A minibinder against a WbuC cupin domain

A tyrosine in a loop near the C-terminus was the landmark of this site, which also took in an arginine-bearing stretch near the N-terminus and the polar loop that follows it. The target was the cupin fold metalloprotein WbuC cupin domain-containing protein from Bacteroidales, and the binder was a 71-residue minibinder. Every structure and every effect on binding described here was computed, and none was measured.

Target sequence: MRLDNKLFDSIQEQAEDSPRRRMNYDLRTSAEDSSQRMINVLMSDTVIPIHRHTDTSETVVICRGAIREEFYDDQGHKTAEFILRAGGDCPAIQVPKGVFHTSVCLEDGSVIFEAKDGAYKPISPEDVL

Starting binder: MRKVEVSRQPDYVYLAFEEDGLLVSSQEADDDFEDLLRVIREYSKGRKDIELVANGFDNPEIFERLKAEFR

The starting binder met the target mainly through its beta strands. Its S7, Q9 and Y14 lay against that tyrosine, target Y120, while binder P10 rested on target P49, I123 and V128. Binder L23 nestled among target D26, R28 and S30 and paired its backbone with that of target T29. Salt bridges joined binder E28 and D30 to target R20, binder D11 to target R22, and binder K3 to target E32. Each candidate was made by swapping binder residues in the parent, the best design up to that point.

The first candidate carried Q9E/Y14H/A16T, and predicted binding went up sharply. On the first strand, E9 kept the glutamine's hydrogen bond to target Y120, shifted its packing to target P122 and added a hydrogen bond to the backbone of target I123. On the second strand, H14 still lay against Y120 but gave up the tyrosine's hydrogen bonds to target N24 and D26, and binder S26 now bonded to D26. Where A16 had only grazed target R28, T16 hydrogen-bonded to it and leaned on target A31, as suits a side chain with both a hydroxyl and a methyl. The gains apparently outweighed the losses, which included the salt bridge of binder D11 and a backbone bond from binder R8 to I123. No swap could be credited alone, and all three passed into the new parent.

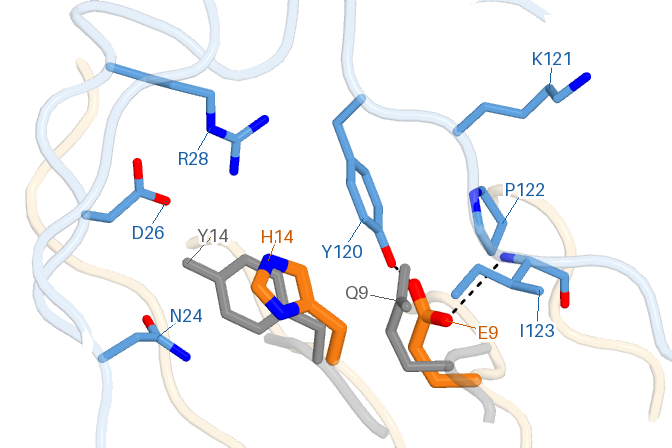
Binder swaps Q9E and Y14H near target N24, D26, Y120, P122 and I123, with old side chains gray, new ones orange and target residues blue. Here and below, any dashes link polar atoms that lie close in one sampled model; the text follows the consensus of the predictions, so the two can differ.

The E18N/G21Q/E28H variant was predicted to bind far less strongly than the parent. Second-strand E18 had hydrogen-bonded to the backbone of target A31, and loop residue G21 had skimmed target T29 and S30. Third-strand E28 had formed salt bridges with target R20 and R22 and a hydrogen bond with N24. The variant could not be placed reliably, so its contacts were unknown. Removing an acid from beside those arginines was a plausible cost, though inseparable from the other swaps.

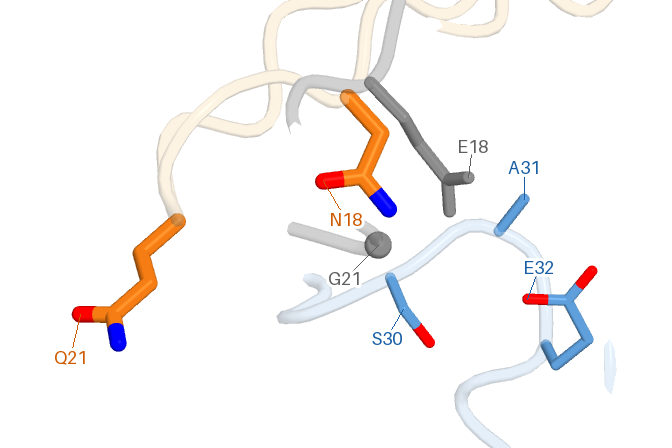
E18N and G21Q, overlaid on the parent's pose, beside target S30, A31 and E32.

With G21Y applied alone, modelled binding was greatly reduced. The glycine had made only glancing contact with target T29 and S30, yet the tyrosine variant found no convincing position on the target. Glycine allows backbone angles that other residues resist, so this loop may have needed that freedom, or simply lacked room for a ring.

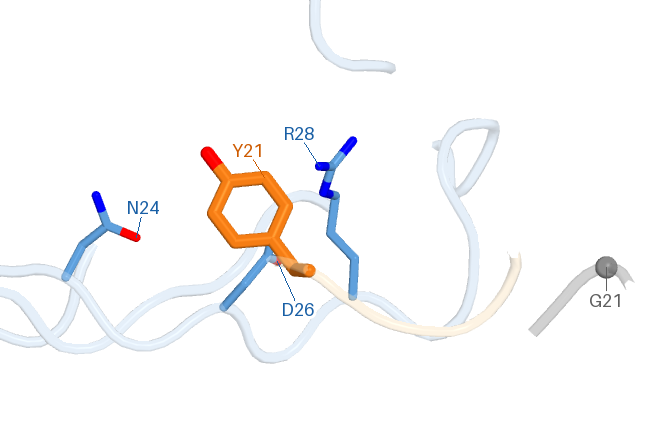
G21Y superimposed on the parent's pose, with target N24, D26 and R28.

With K3Y/L22Q/E28Q, the computed complex seemed more loosely bound. On the first strand, Y3 lost the lysine's salt bridge to target E32 and found no lasting partner. On the third, Q22 brushed target T29 just as the leucine had, while Q28 made only a hydrogen bond to target R20 in place of the glutamate's links to R20, R22 and N24. Glutamine has glutamate's shape without its charge, so weaker attraction to the arginines probably contributed, even though binder D11 regained its bridge to R22.

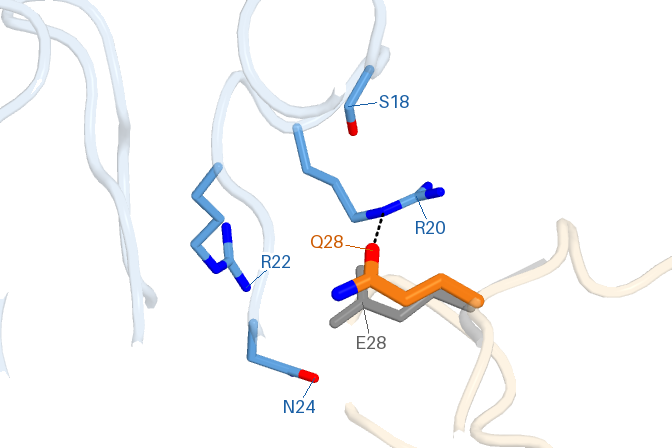
E28Q among target S18, R20, R22 and N24.

On the next prediction, S26E would make binding much weaker. The small third-strand serine had sat against target D26 and hydrogen-bonded to it, whereas the glutamate variant had no dependable binding geometry. The likely trouble was a longer, negatively charged side chain facing a carboxylate, where a hydroxyl had been able to donate a hydrogen bond.

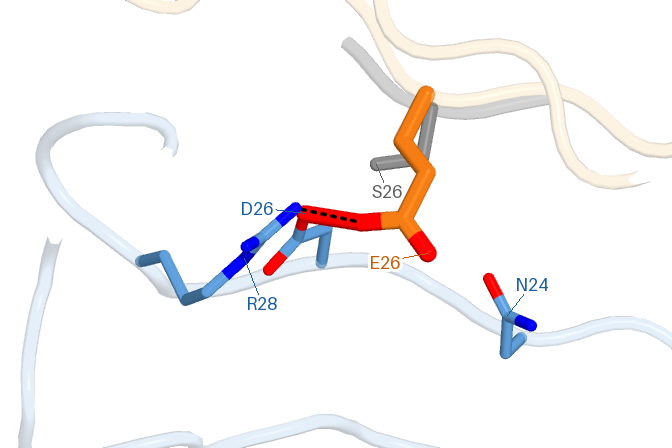
S26E beside target N24, D26 and R28.

Y12I/E18H/S26R was expected to weaken the complex severely. It replaced the second-strand ring that lay on target R20, the glutamate that held the backbone of target A31, and the serine at target D26. No trustworthy arrangement emerged for the variant. Arginine might seem a natural partner for D26, but it may have been too long for the space, and the accompanying swaps could equally have hidden a benefit.

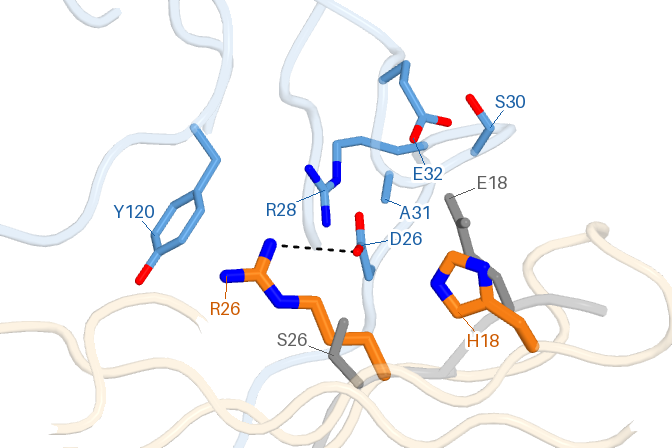
S26R and E18H with target D26, R28, S30, A31, E32 and Y120.

For E9G, predicted binding went down steeply. Glycine scarcely reached target Y120 and I123, losing the glutamate's hydrogen bonds to both and its packing against target P122. Several starting contacts returned, including the backbone bond from binder R8 to I123, but evidently did not compensate. This single swap pointed to the side chain at position 9 as an anchor on the tyrosine's loop.

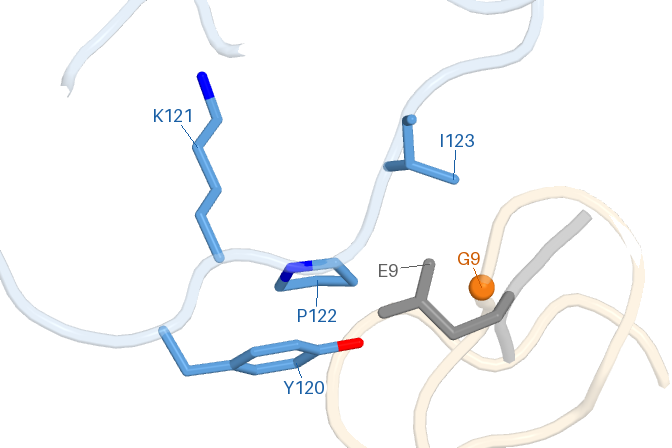
E9G alongside target Y120, K121, P122 and I123.

The E9R variant was computed to bind much less strongly than the parent. Arginine still lay against target Y120, but it made none of the glutamate's hydrogen bonds and brought a positive charge close to target R28. Binder S7 also came away from Y120 and P122. Taken with the glycine result, this suggested that the position needed a hydrogen-bond acceptor of suitable reach, and that length alone would not do.

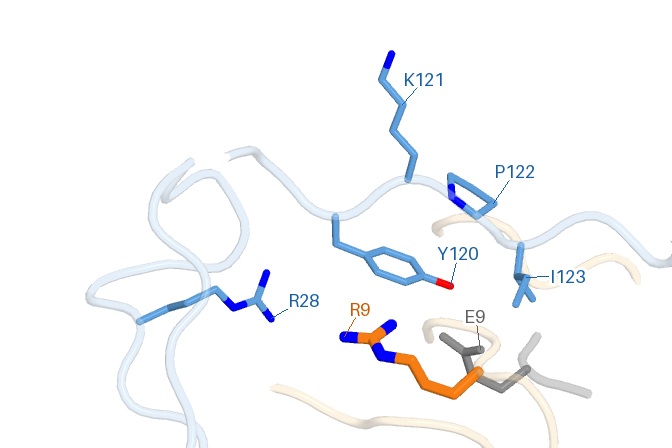
E9R with target R28 and the loop from Y120 to I123.

With D11V in place, predicted binding was reduced. In the parent this loop aspartate had only grazed target R20 and P49, and valine made no persistent contact. Binder Y12 lost its packing on R20, and binder S7 its packing on target P122. Aspartate generally suits tight turns better than the branched valine does, so the effect may have run through the shape of the loop.

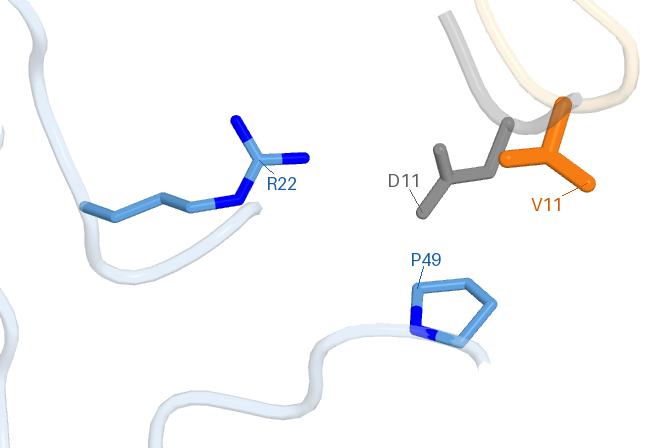
D11V near target R22 and P49.

With K3A/E5H/A29Q, the modelled complex seemed less tightly held. A3 gave up the salt bridge to target E32. Along the same strand, H5 removed a negative charge from near E32 and settled against target A31, while third-strand Q29 stayed as marginal to target R20 as the alanine had been. The lost bridge may have outweighed the relief of repulsion, but the swaps were not tested separately.

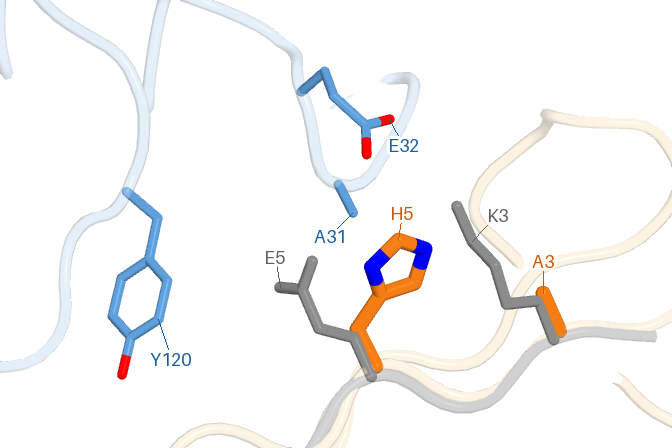
E5H and K3A with target A31, E32 and Y120.

According to the prediction, R8A would make binding stronger. Arginine and alanine alike only brushed target P122 and I123 from this first-strand position, so the contacts did not explain the gain. The candidate became the parent, carrying R8A on top of Q9E/Y14H/A16T.

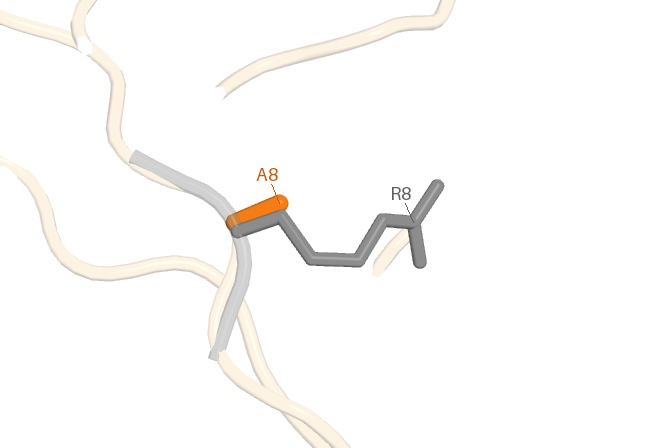
R8A on the binder, with no target residue close enough to be drawn.

K3R was expected to leave the strength of the complex about unchanged. In the new parent, K3 made only slight contact with target E32, and arginine made equally slight contact with target A31. Binder E5 also no longer sat close to E32. Exchanging one basic residue for another at the fringe apparently mattered little, and the parent kept its lysine.

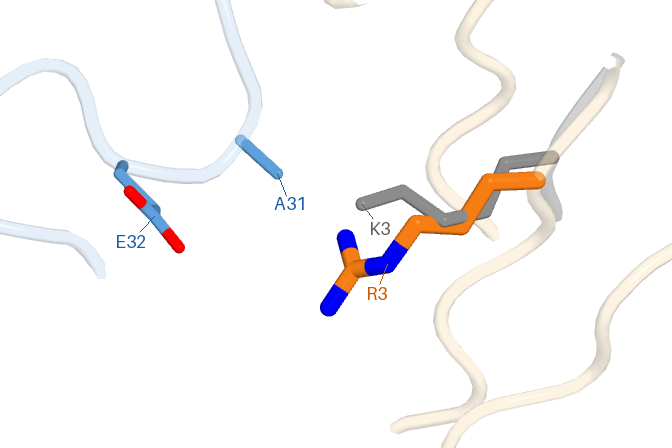
K3R near target A31 and E32.

For D49G, computed binding stayed roughly where it was. Neither residue at this loop position had any sustained contact with the target, which fitted the neutral result. Binder S7 lost its packing against target P122 without evident cost, and the swap was not carried forward.

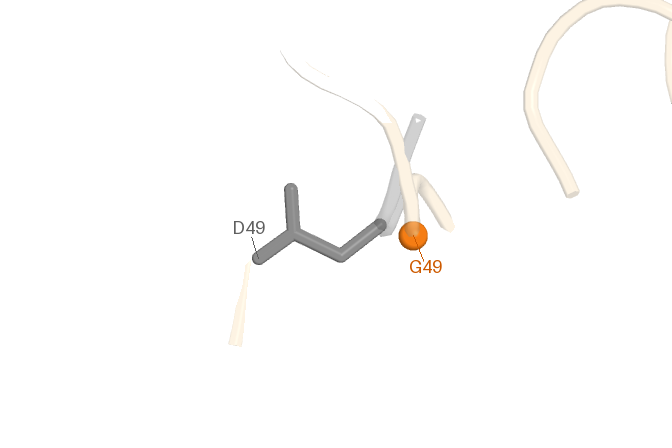
D49G on the binder, with no target residue within drawing distance.

The S25T/Y43A/L52I variant was predicted to bind far more weakly than the parent. None of the original residues, on the third strand, first helix and fourth strand respectively, had steadily touched the target, and of the new ones only T25 grazed it, at D26. Yet binder L23 lost its packing on target D26 and R28 and its backbone bond to T29, while binder V24 moved against R28 and T29. The swaps may have altered the binder's internal packing and displaced its third strand, though no one of them could be singled out.

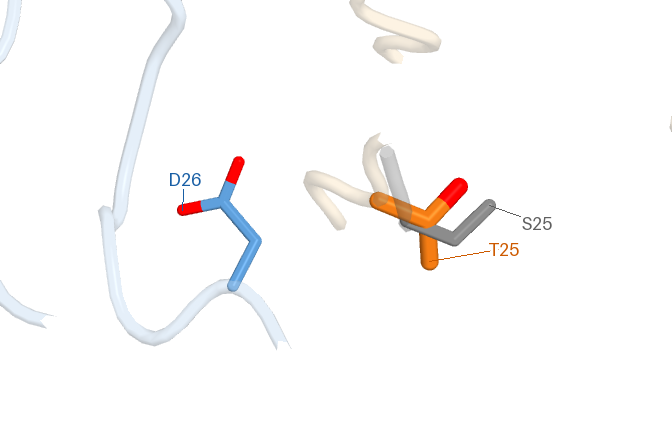
S25T next to target D26.

With A8R/H14N/L23K applied, expected binding was greatly reduced. This candidate undid the favorable swap at position 8, removed the ring lying on target Y120, and put a charge in place of the leucine fitted against target D26, R28, T29 and S30. Its position on the target was too uncertain to interpret. Lysine near R28 could well have been repelled, but any of the swaps might have contributed.

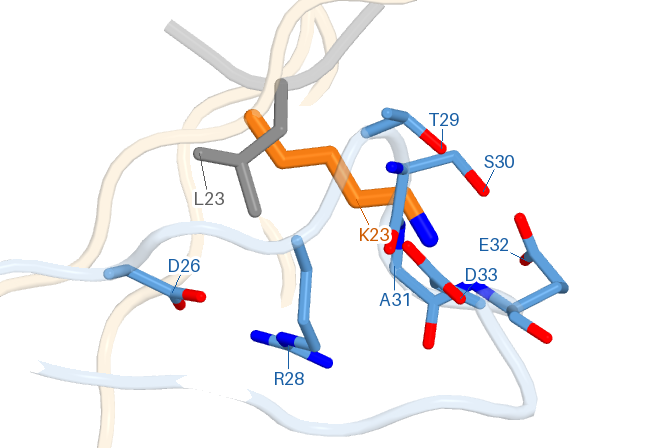
L23K laid onto the parent's pose, with target D26 and the loop from R28 to D33.

With E18D, the predicted complex seemed much more loosely bound. Glutamate had lain against target A31 and hydrogen-bonded to its backbone, whereas aspartate hardly reached that residue. The charge was the same and the side chain just one methylene shorter, so reach was the likeliest explanation. The parent kept E18.

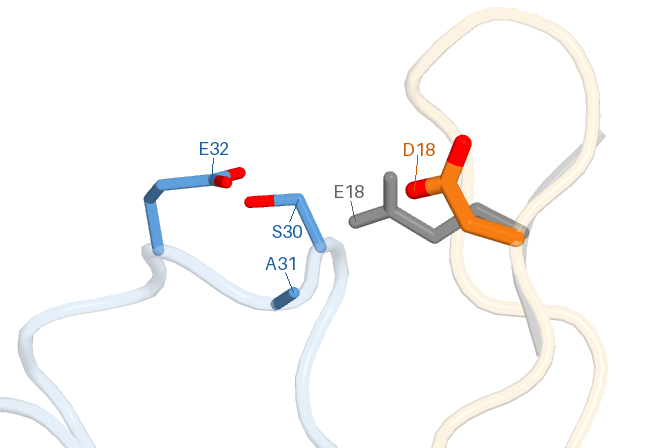
E18D beside target S30, A31 and E32.

The best design overall was therefore R8A/Q9E/Y14H/A16T. It had a confidently modelled interface and was predicted to bind far better than the starting binder.

Final binder: MRKVEVSAEPDYVHLTFEEDGLLVSSQEADDDFEDLLRVIREYSKGRKDIELVANGFDNPEIFERLKAEFR

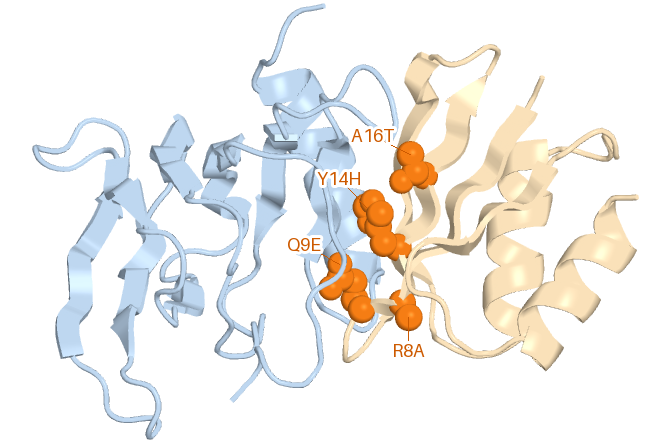
The whole final complex, with the target pale blue, the binder pale orange and the side chains of R8A/Q9E/Y14H/A16T as orange spheres.

Taken together, the predictions favored a binder that engaged three patches of this target. At the loop around target Y120, they favored glutamate at binder position 9, able to hydrogen-bond to both the tyrosine and the backbone of I123, with binder S7, P10 and H14 supplying packing. Along target D26 to A31, they favored the full reach of glutamate at binder position 18 and a small hydroxyl side chain at 26, accompanied by the hydrogen-bonding T16 and the nonpolar L23, neither of which was tested alone. At target R20 and R22, the best design presented the acid E28, backed by binder D30 and the ring of Y12, although the evidence there came from contacts and combined swaps. Alanine was preferred to arginine at binder position 8, for reasons the contacts left open.

The swaps to avoid, on these predictions, were those that shortened the glutamates at binder positions 9 and 18, or put an acid against target D26 or a base near target R28. Positions with little direct contact also called for care, since a bulky ring at binder 21, a valine at 11 and a set of swaps largely outside the interface all lowered predicted binding.